An antibody against this OmpA family protein from Spirosoma faces a chemically mixed surface. Acidic and basic side chains lie close together on the strands, while the neighboring loops present prolines, aromatic rings and exposed backbone. The problem is to cover the nonpolar parts without stranding polar groups away from water. All structures and binding effects here are model predictions, not experimental findings.

Target sequence: MLIAPKGEPTQLKSIRFAQSKPELLPESQAELDQLLAFMNGNPKAEIELAGHTDNQGNFEENVQLSRLRVEAVKEYLVRNGIAASRVTAKGYGPSRPIASNNHEETRRLNRRVEFTVTKE

Starting antibody Fv: VH: QVQLVQSGAEVKKPGSSVKVSCKASGGSFSGPSLTVSWVRQAPGQGLEWMGGITPTSGFANYAQKFQGRVTITADESTSTAYMELSSLRSEDTAVYYCARDLPAFGMDVWGQGTTVTVSS VL: DIQMTQSPSSVSTSVGDRVTITCRASQDISKNLAWYQQKPGKAPKLLIYDASRLQSGVPSRFSGSGSGTDFTLTISTLQPEDFATYYCQQDYRLPFTFGGGTKVDIK

The two are predicted to dock like this:
Amino acid sequence: MLIAPKGEPTQLKSIRFAQSKPELLPESQAELDQLLAFMNGNPKAEIELAGHTDNQGNFEENVQLSRLRVEAVKEYLVRNGIAASRVTAKGYGPSRPIASNNHEETRRLNRRVEFTVTKE
Amino acid sequence: QVQLVQSGAEVKKPGSSVKVSCKASGGSFSGPSLTVSWVRQAPGQGLEWMGGITPTSGFANYAQKFQGRVTITADESTSTAYMELSSLRSEDTAVYYCARDLPAFGMDVWGQGTTVTVSS
Amino acid sequence: DIQMTQSPSSVSTSVGDRVTITCRASQDISKNLAWYQQKPGKAPKLLIYDASRLQSGVPSRFSGSGSGTDFTLTISTLQPEDFATYYCQQDYRLPFTFGGGTKVDIK
């Protein structure tokens, strides 16, 4: 169901985490399974999972939180049979904002998870 | 395949403004974390990142050095980004590059550069 | 801002030589480091991203290594088309910053 052109980030809009924690929430399950289906349907594909935060709080802690969050997604894929070498997890923290951090309505857009096909 | 084509060279007087365009050919600026970065290079010197924009959201970031003098905009429908630098000084004489900037791949496609000369 | 220090600033060398260029970040940037090649009058060209990943179409004689603060670009067997200036760049934290460049010249 997911369609992902090589090189272009695709947002995982339904992946959710506990507040300020790397723990995946149950509502993430359907999209995690769609990502798994994508990986199984494209056996040569390699991806980068990218974690992003808003700019609230400590920069280094946000980099770490975003990394741990996408590592949890990678761990789900690996437990379900995807070779670890096919998935890179990288935390960007607040370094790649897509919206203003000055107002909550736009700041929330920076809190996101994406994947990018890096090899096909 | 994808090319970035910039507007032509400009000669400007101190205190004026310059606006450089950057148009994608053979592709588009449609990815949600795809940014267009602007990098300048003074004669005989190195590269300096000025700022970037996410064309899908219109959100721009600026290096502090240029904050208040530079405005970066984009028109996703025409796949064109713009950089405007105001209050020009002789030290703003440089080649100005745009680049497609992807989290997974960095600045993988560059425009040909636009020479801006500021002379009294 | 994260300062990127390249060395050497220039090197005179011959076709067939091994060339090593170093880049040091003023703070830990993990593997968030790219290398670019620039020839006179041309835009930079991406060679290496994420410290060690080779960009598509770049010859395998180019390699990158390092993590944290110290990074290296290596050209294993220099070719005539490799005479250029090389820049490192961090993409760990805004503003993104470049090293001062290393000019690789014919001896």

H: and L: mark the binder's heavy and light chains, and unprefixed residues belong to the target. Numbering runs sequentially along each chain, without an antibody scheme.

Design 1. Scored L:p.Arg93Asn in CDR-L3. Predicted verdict: gain. Asparagine rests against target Phe59 as arginine did, and neighboring L:Tyr92 adds a backbone hydrogen bond to Ser95. The long cationic side chain seems unnecessary, and a shorter one may let the loop settle better. The mutation is carried forward.

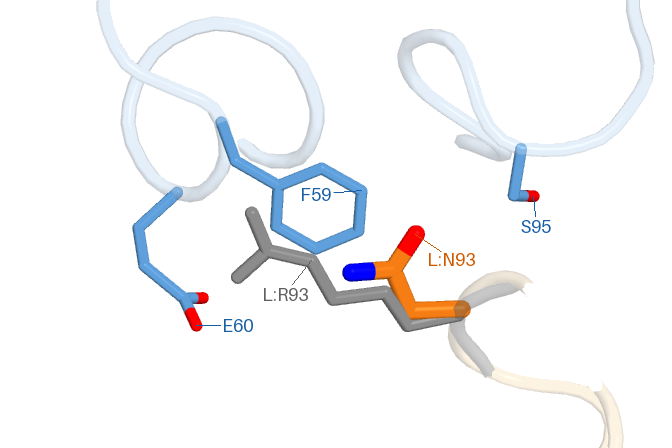
L:p.Arg93Asn beside target Phe59, Glu60 and Ser95, with the old side chain gray, the new one orange and target residues blue. Dashes in these pictures mark polar contacts in a single prediction; the text counts only contacts that most of the models share.

Design 2. What is modeled here is H:p.Phe59Met with L:p.Asn93Ile, and the pair appears to impair binding severely. Beforehand, H:Phe59 in CDR-H2 covers the target loop from Pro97 to Ser100, and L:Asn93 meets target Phe59. The mutant has no reliable pose. Flexible methionine may replace a flat ring poorly, but the two effects cannot be separated. Neither mutation is kept.

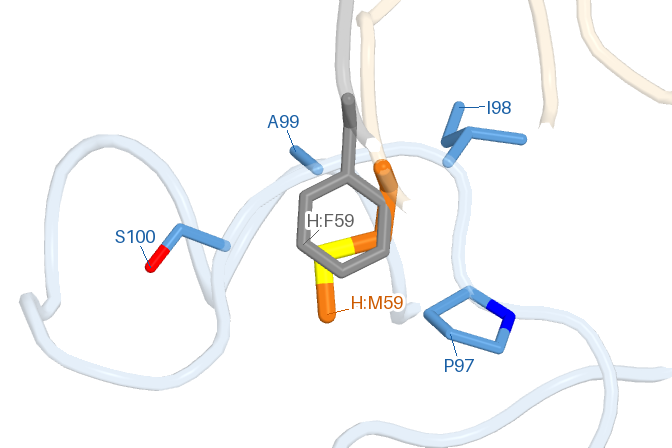
H:p.Phe59Met with target Pro97, Ile98, Ala99 and Ser100.

Design 3. Computed H:p.Phe59Val with L:p.Tyr92Ser vs. the best design so far; outcome strongly negative for binding. Two rings go at once: the one covering Pro97 to Ser100, and the CDR-L3 tyrosine that contacts target Phe59, Glu60 and Val63 and hydrogen bonds to Glu60. Lost aromatic surface is a plausible cause, though no trustworthy pose emerges to show it. Both mutations are dropped.

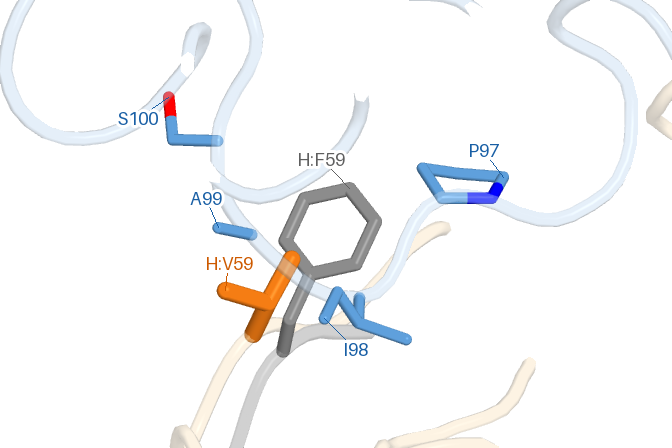
H:p.Phe59Val beside the target loop from Pro97 to Ser100.

Design 4. Scored H:p.Phe105Gln in CDR-H3. Predicted verdict: large loss. Phenylalanine lies against Gly7 and Thr118, whereas glutamine only grazes Gly7 and the strand from Thr116 to Thr118. Glycine leaves its backbone accessible, which probably suits a broad ring better than a mobile amide. New packing of L:Arg53 against Thr88 does not compensate, and phenylalanine stays.

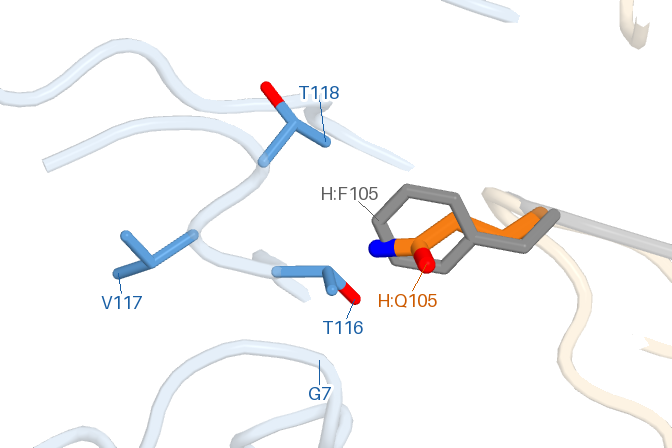
H:p.Phe105Gln with target Gly7, Thr116, Val117 and Thr118.

Design 5. The model now carries H:p.Leu102Arg with H:p.Phe105His, and binding appears greatly impaired. Where leucine only brushed the target, arginine contacts Gly7 and hydrogen bonds to its backbone. Histidine, however, holds no lasting contact, and L:Tyr92 loses its packing against Glu60. This fits a need for nonpolar bulk at H:105, although arginine may share the blame. The pair is discarded.

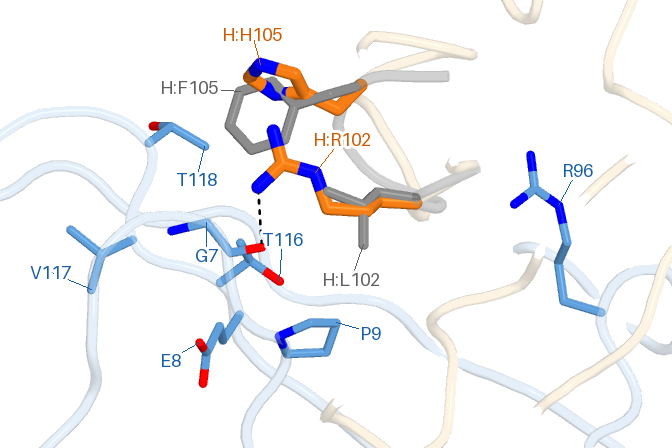
H:p.Phe105His and H:p.Leu102Arg with target Gly7 to Pro9, Arg96 and Thr116 to Thr118.

Design 6. Computed H:p.Ser57Gln with H:p.Ala104Gly vs. the best design so far; outcome strongly negative for binding. In CDR-H2, serine's hydrogen bond to the Ile98 backbone gives way to simple packing. In CDR-H3, alanine's contacts with Glu48 and Thr116 give way to a backbone hydrogen bond with target Tyr92. H:Phe105 leaves Gly7 and picks up Glu48 and Thr116, perhaps filling the missing methyl's space, while H:Leu102 reaches Pro9. Either mutation could be responsible, and neither is retained.

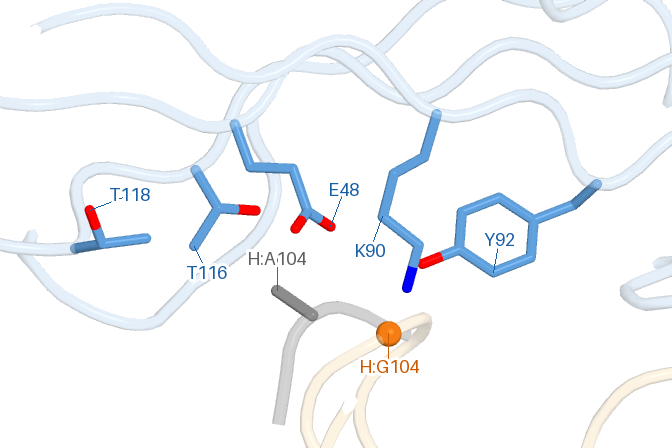
H:p.Ala104Gly with target Glu48, Lys90, Tyr92, Thr116 and Thr118.

Design 7. Scored H:p.Asp101Thr with H:p.Phe105Val. Predicted verdict: large loss. Threonine cannot reproduce aspartate's salt bridge to Arg96, and valine is probably too short to span Gly7 and Thr118. With no dependable pose, both explanations remain inferences. Design 1 is still the best design so far.

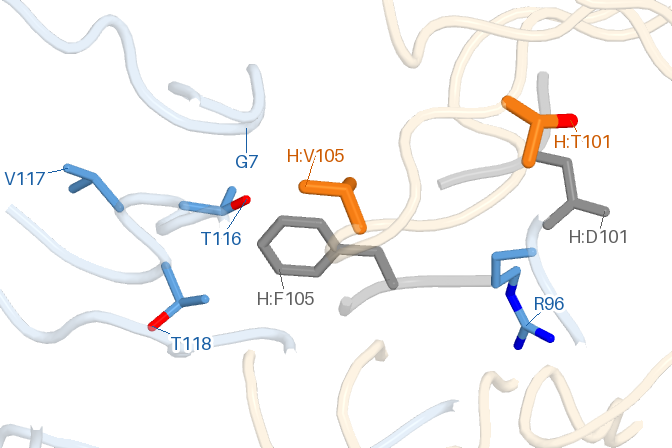
H:p.Phe105Val and H:p.Asp101Thr with target Gly7, Arg96 and Thr116 to Thr118.

Design 8. What is modeled in this case is L:p.Asp91Arg in CDR-L3, and it appears to enhance binding. A salt bridge to Arg96 becomes a backbone hydrogen bond, with two positive charges now close together. The hydrogen bonds from L:Arg53 to Thr88 and from L:Tyr92 to Ser95 also disappear. These contacts do not explain the gain. The mutation is carried forward.

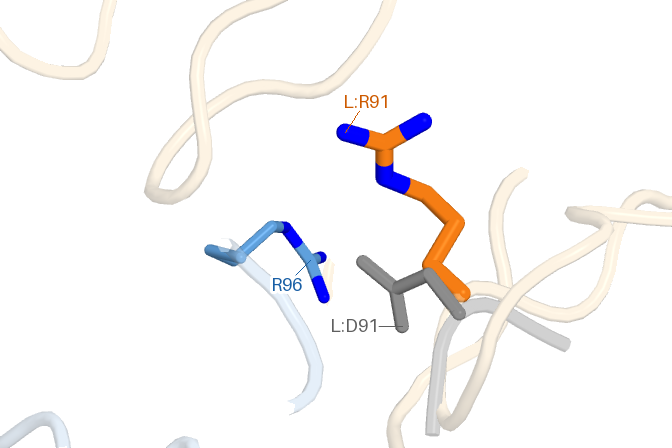
L:p.Asp91Arg beside target Arg96.

Design 9. Computed H:p.Ser33Asp in CDR-H1 vs. the best design so far; outcome strongly negative for binding. Serine sits against Pro9 and hydrogen bonds to both Arg112 and Glu114. Aspartate instead forms a salt bridge and a backbone hydrogen bond with Arg108, in a different binding pose. A hydroxyl can both donate and accept hydrogen bonds, whereas a carboxylate would likely repel Glu114. Serine stays.

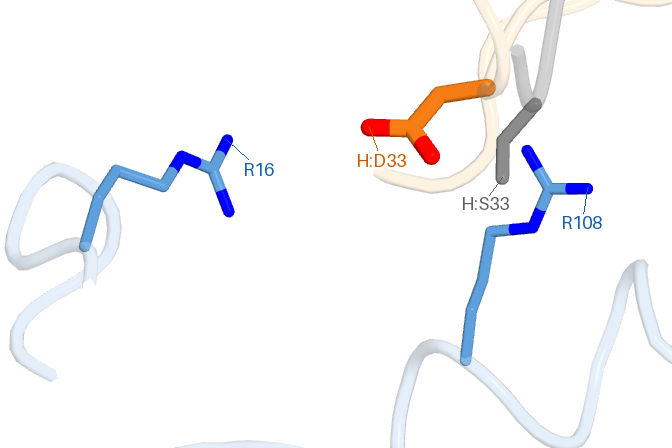
H:p.Ser33Asp with target Arg16 and Arg108, the old binder laid onto the new pose.

Design 10. Scored H:p.Gly31Ala with the reversion L:p.Arg91Asp. Predicted verdict: gain. In CDR-H1, glycine only skimmed Pro9, while alanine rests against Glu8. Both L:Asp91 and H:Asp101 form salt bridges to Arg96, H:Leu102 meets Pro9 and H:Ala104 meets Glu48, although L:Asn32 loses its hydrogen bond to Lys90. This design differs from design 1 only by the alanine, suggesting that its methyl helps through packing or a stiffer loop. Both mutations go forward.

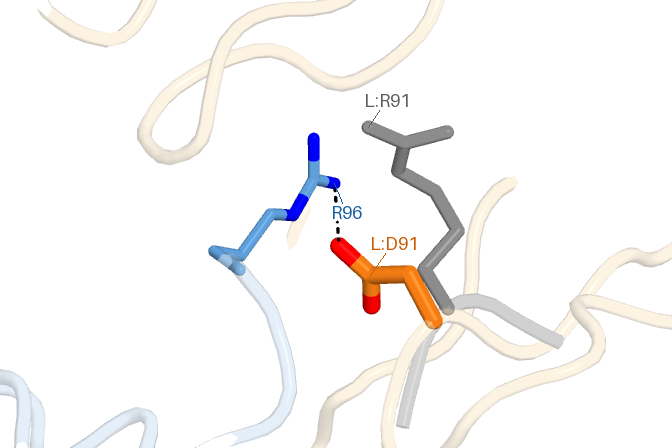
L:p.Arg91Asp beside target Arg96.

Design 11. Modeled together, H:p.Leu102Thr and L:p.Asp91Arg appear to enhance binding. Threonine keeps leucine's contact with Pro9 using less nonpolar surface, and L:Arg91 again makes a backbone hydrogen bond to Arg96 despite their like charges. L:Asn32 regains Lys90, but both salt bridges to Arg96 vanish, and L:Tyr92 lets go of Glu60. The contacts offer no clear reason for the gain, and neither mutation earns sole credit. Both are kept.

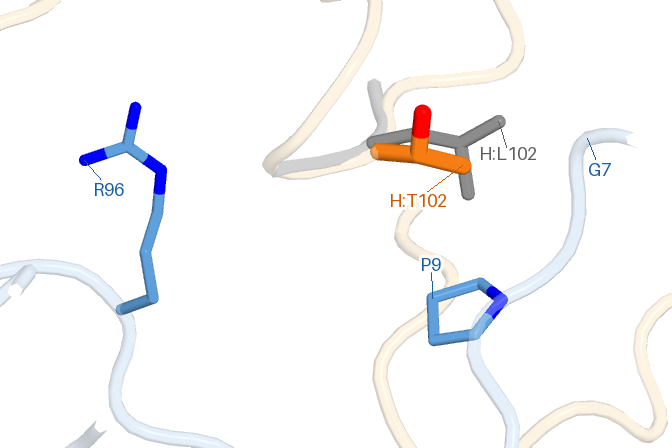
H:p.Leu102Thr with target Gly7, Pro9 and Arg96.

Design 12. Computed H:p.Ala31Lys vs. the best design so far; outcome flat for binding. Lysine exchanges alanine's contact with Glu8 for a hydrogen bond to Thr10, while H:Leu34 takes up packing against Glu8. The changes seem to balance, and alanine stays.

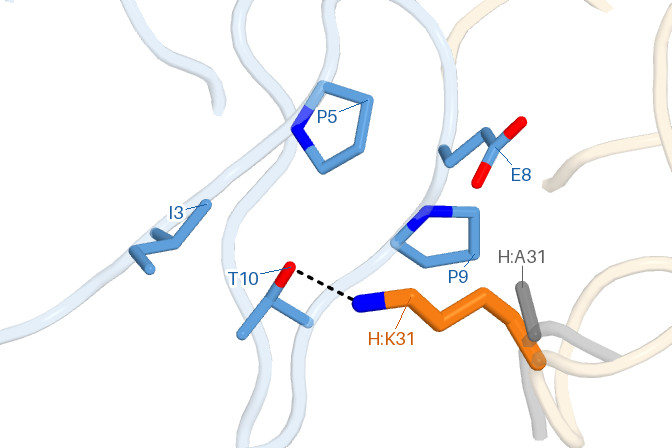
H:p.Ala31Lys with target Ile3, Pro5, Glu8, Pro9 and Thr10.

Design 13. Scored L:p.Asn93Thr. Predicted verdict: neutral. Threonine leans on target Phe59 just as asparagine does, suggesting that either compact polar side chain serves. Asparagine is retained.

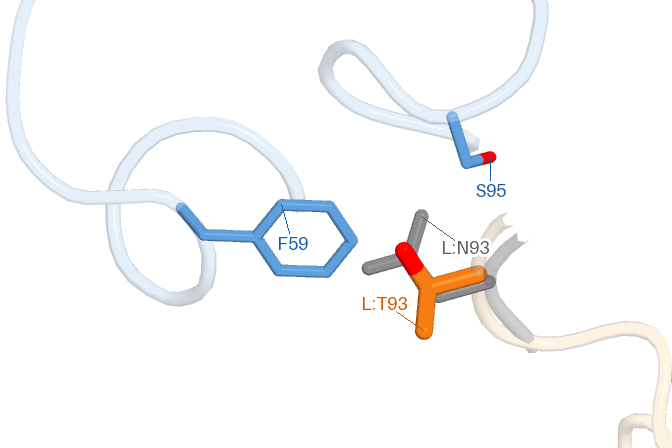
L:p.Asn93Thr with target Phe59 and Ser95.

Design 14. What is modeled here is H:p.Thr54Lys with L:p.Leu94Asp, and binding appears sharply impaired. In CDR-H2, lysine keeps threonine's contact with Ile98 and adds packing and a backbone hydrogen bond at Pro97. In CDR-L3, aspartate loses leucine's hold on Pro97 and finds no stable partner. H:Ala31 also loses Glu8. A carboxylate is probably a poor match for proline's nonpolar ring, but the lysine may contribute too. Neither mutation is kept.

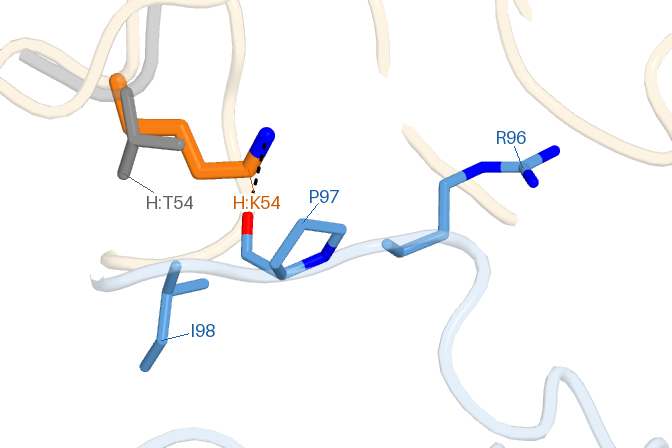
H:p.Thr54Lys with target Arg96, Pro97 and Ile98.

The best design overall is design 11, which carries H:p.Gly31Ala, H:p.Leu102Thr, L:p.Asp91Arg and L:p.Arg93Asn. It is predicted to bind far better than the start, and its interface is modeled with confidence.

Final sequence: VH: QVQLVQSGAEVKKPGSSVKVSCKASGGSFSAPSLTVSWVRQAPGQGLEWMGGITPTSGFANYAQKFQGRVTITADESTSTAYMELSSLRSEDTAVYYCARDTPAFGMDVWGQGTTVTVSS VL: DIQMTQSPSSVSTSVGDRVTITCRASQDISKNLAWYQQKPGKAPKLLIYDASRLQSGVPSRFSGSGSGTDFTLTISTLQPEDFATYYCQQRYNLPFTFGGGTKVDIK

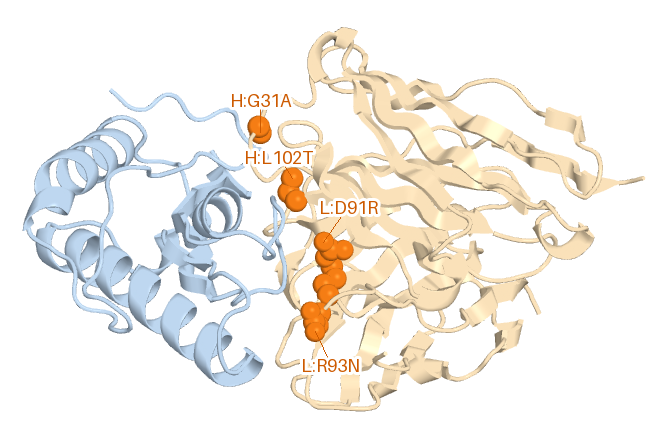
The whole final complex, with the target pale blue, the binder pale orange and side chains that differ from the start as orange spheres.

For this target, the predictions most directly favor phenylalanine at H:105 against Gly7 and Thr118, and a small hydroxyl at H:33 between Arg112 and Glu114. Paired mutations give less certain support for keeping the grip on the Pro97 to Ser100 loop, made by aromatic H:Phe59, small polar H:Thr54 and H:Ser57, and nonpolar L:Leu94. The same caution applies to the methyl of H:Ala104, the ring of L:Tyr92 and the acid of H:Asp101. The polar contacts of L:Asn32 and L:Asp50 with Lys90 remain untested.

Around this core, the predictions favor alanine or lysine at H:31, asparagine or threonine at L:93, and threonine at H:102 together with arginine at L:91, so a salt bridge to Arg96 appears dispensable. They argue against a polar replacement at H:105, an acid at H:33, and combinations that strip aromatic rings from the interface or put charges beside Pro97.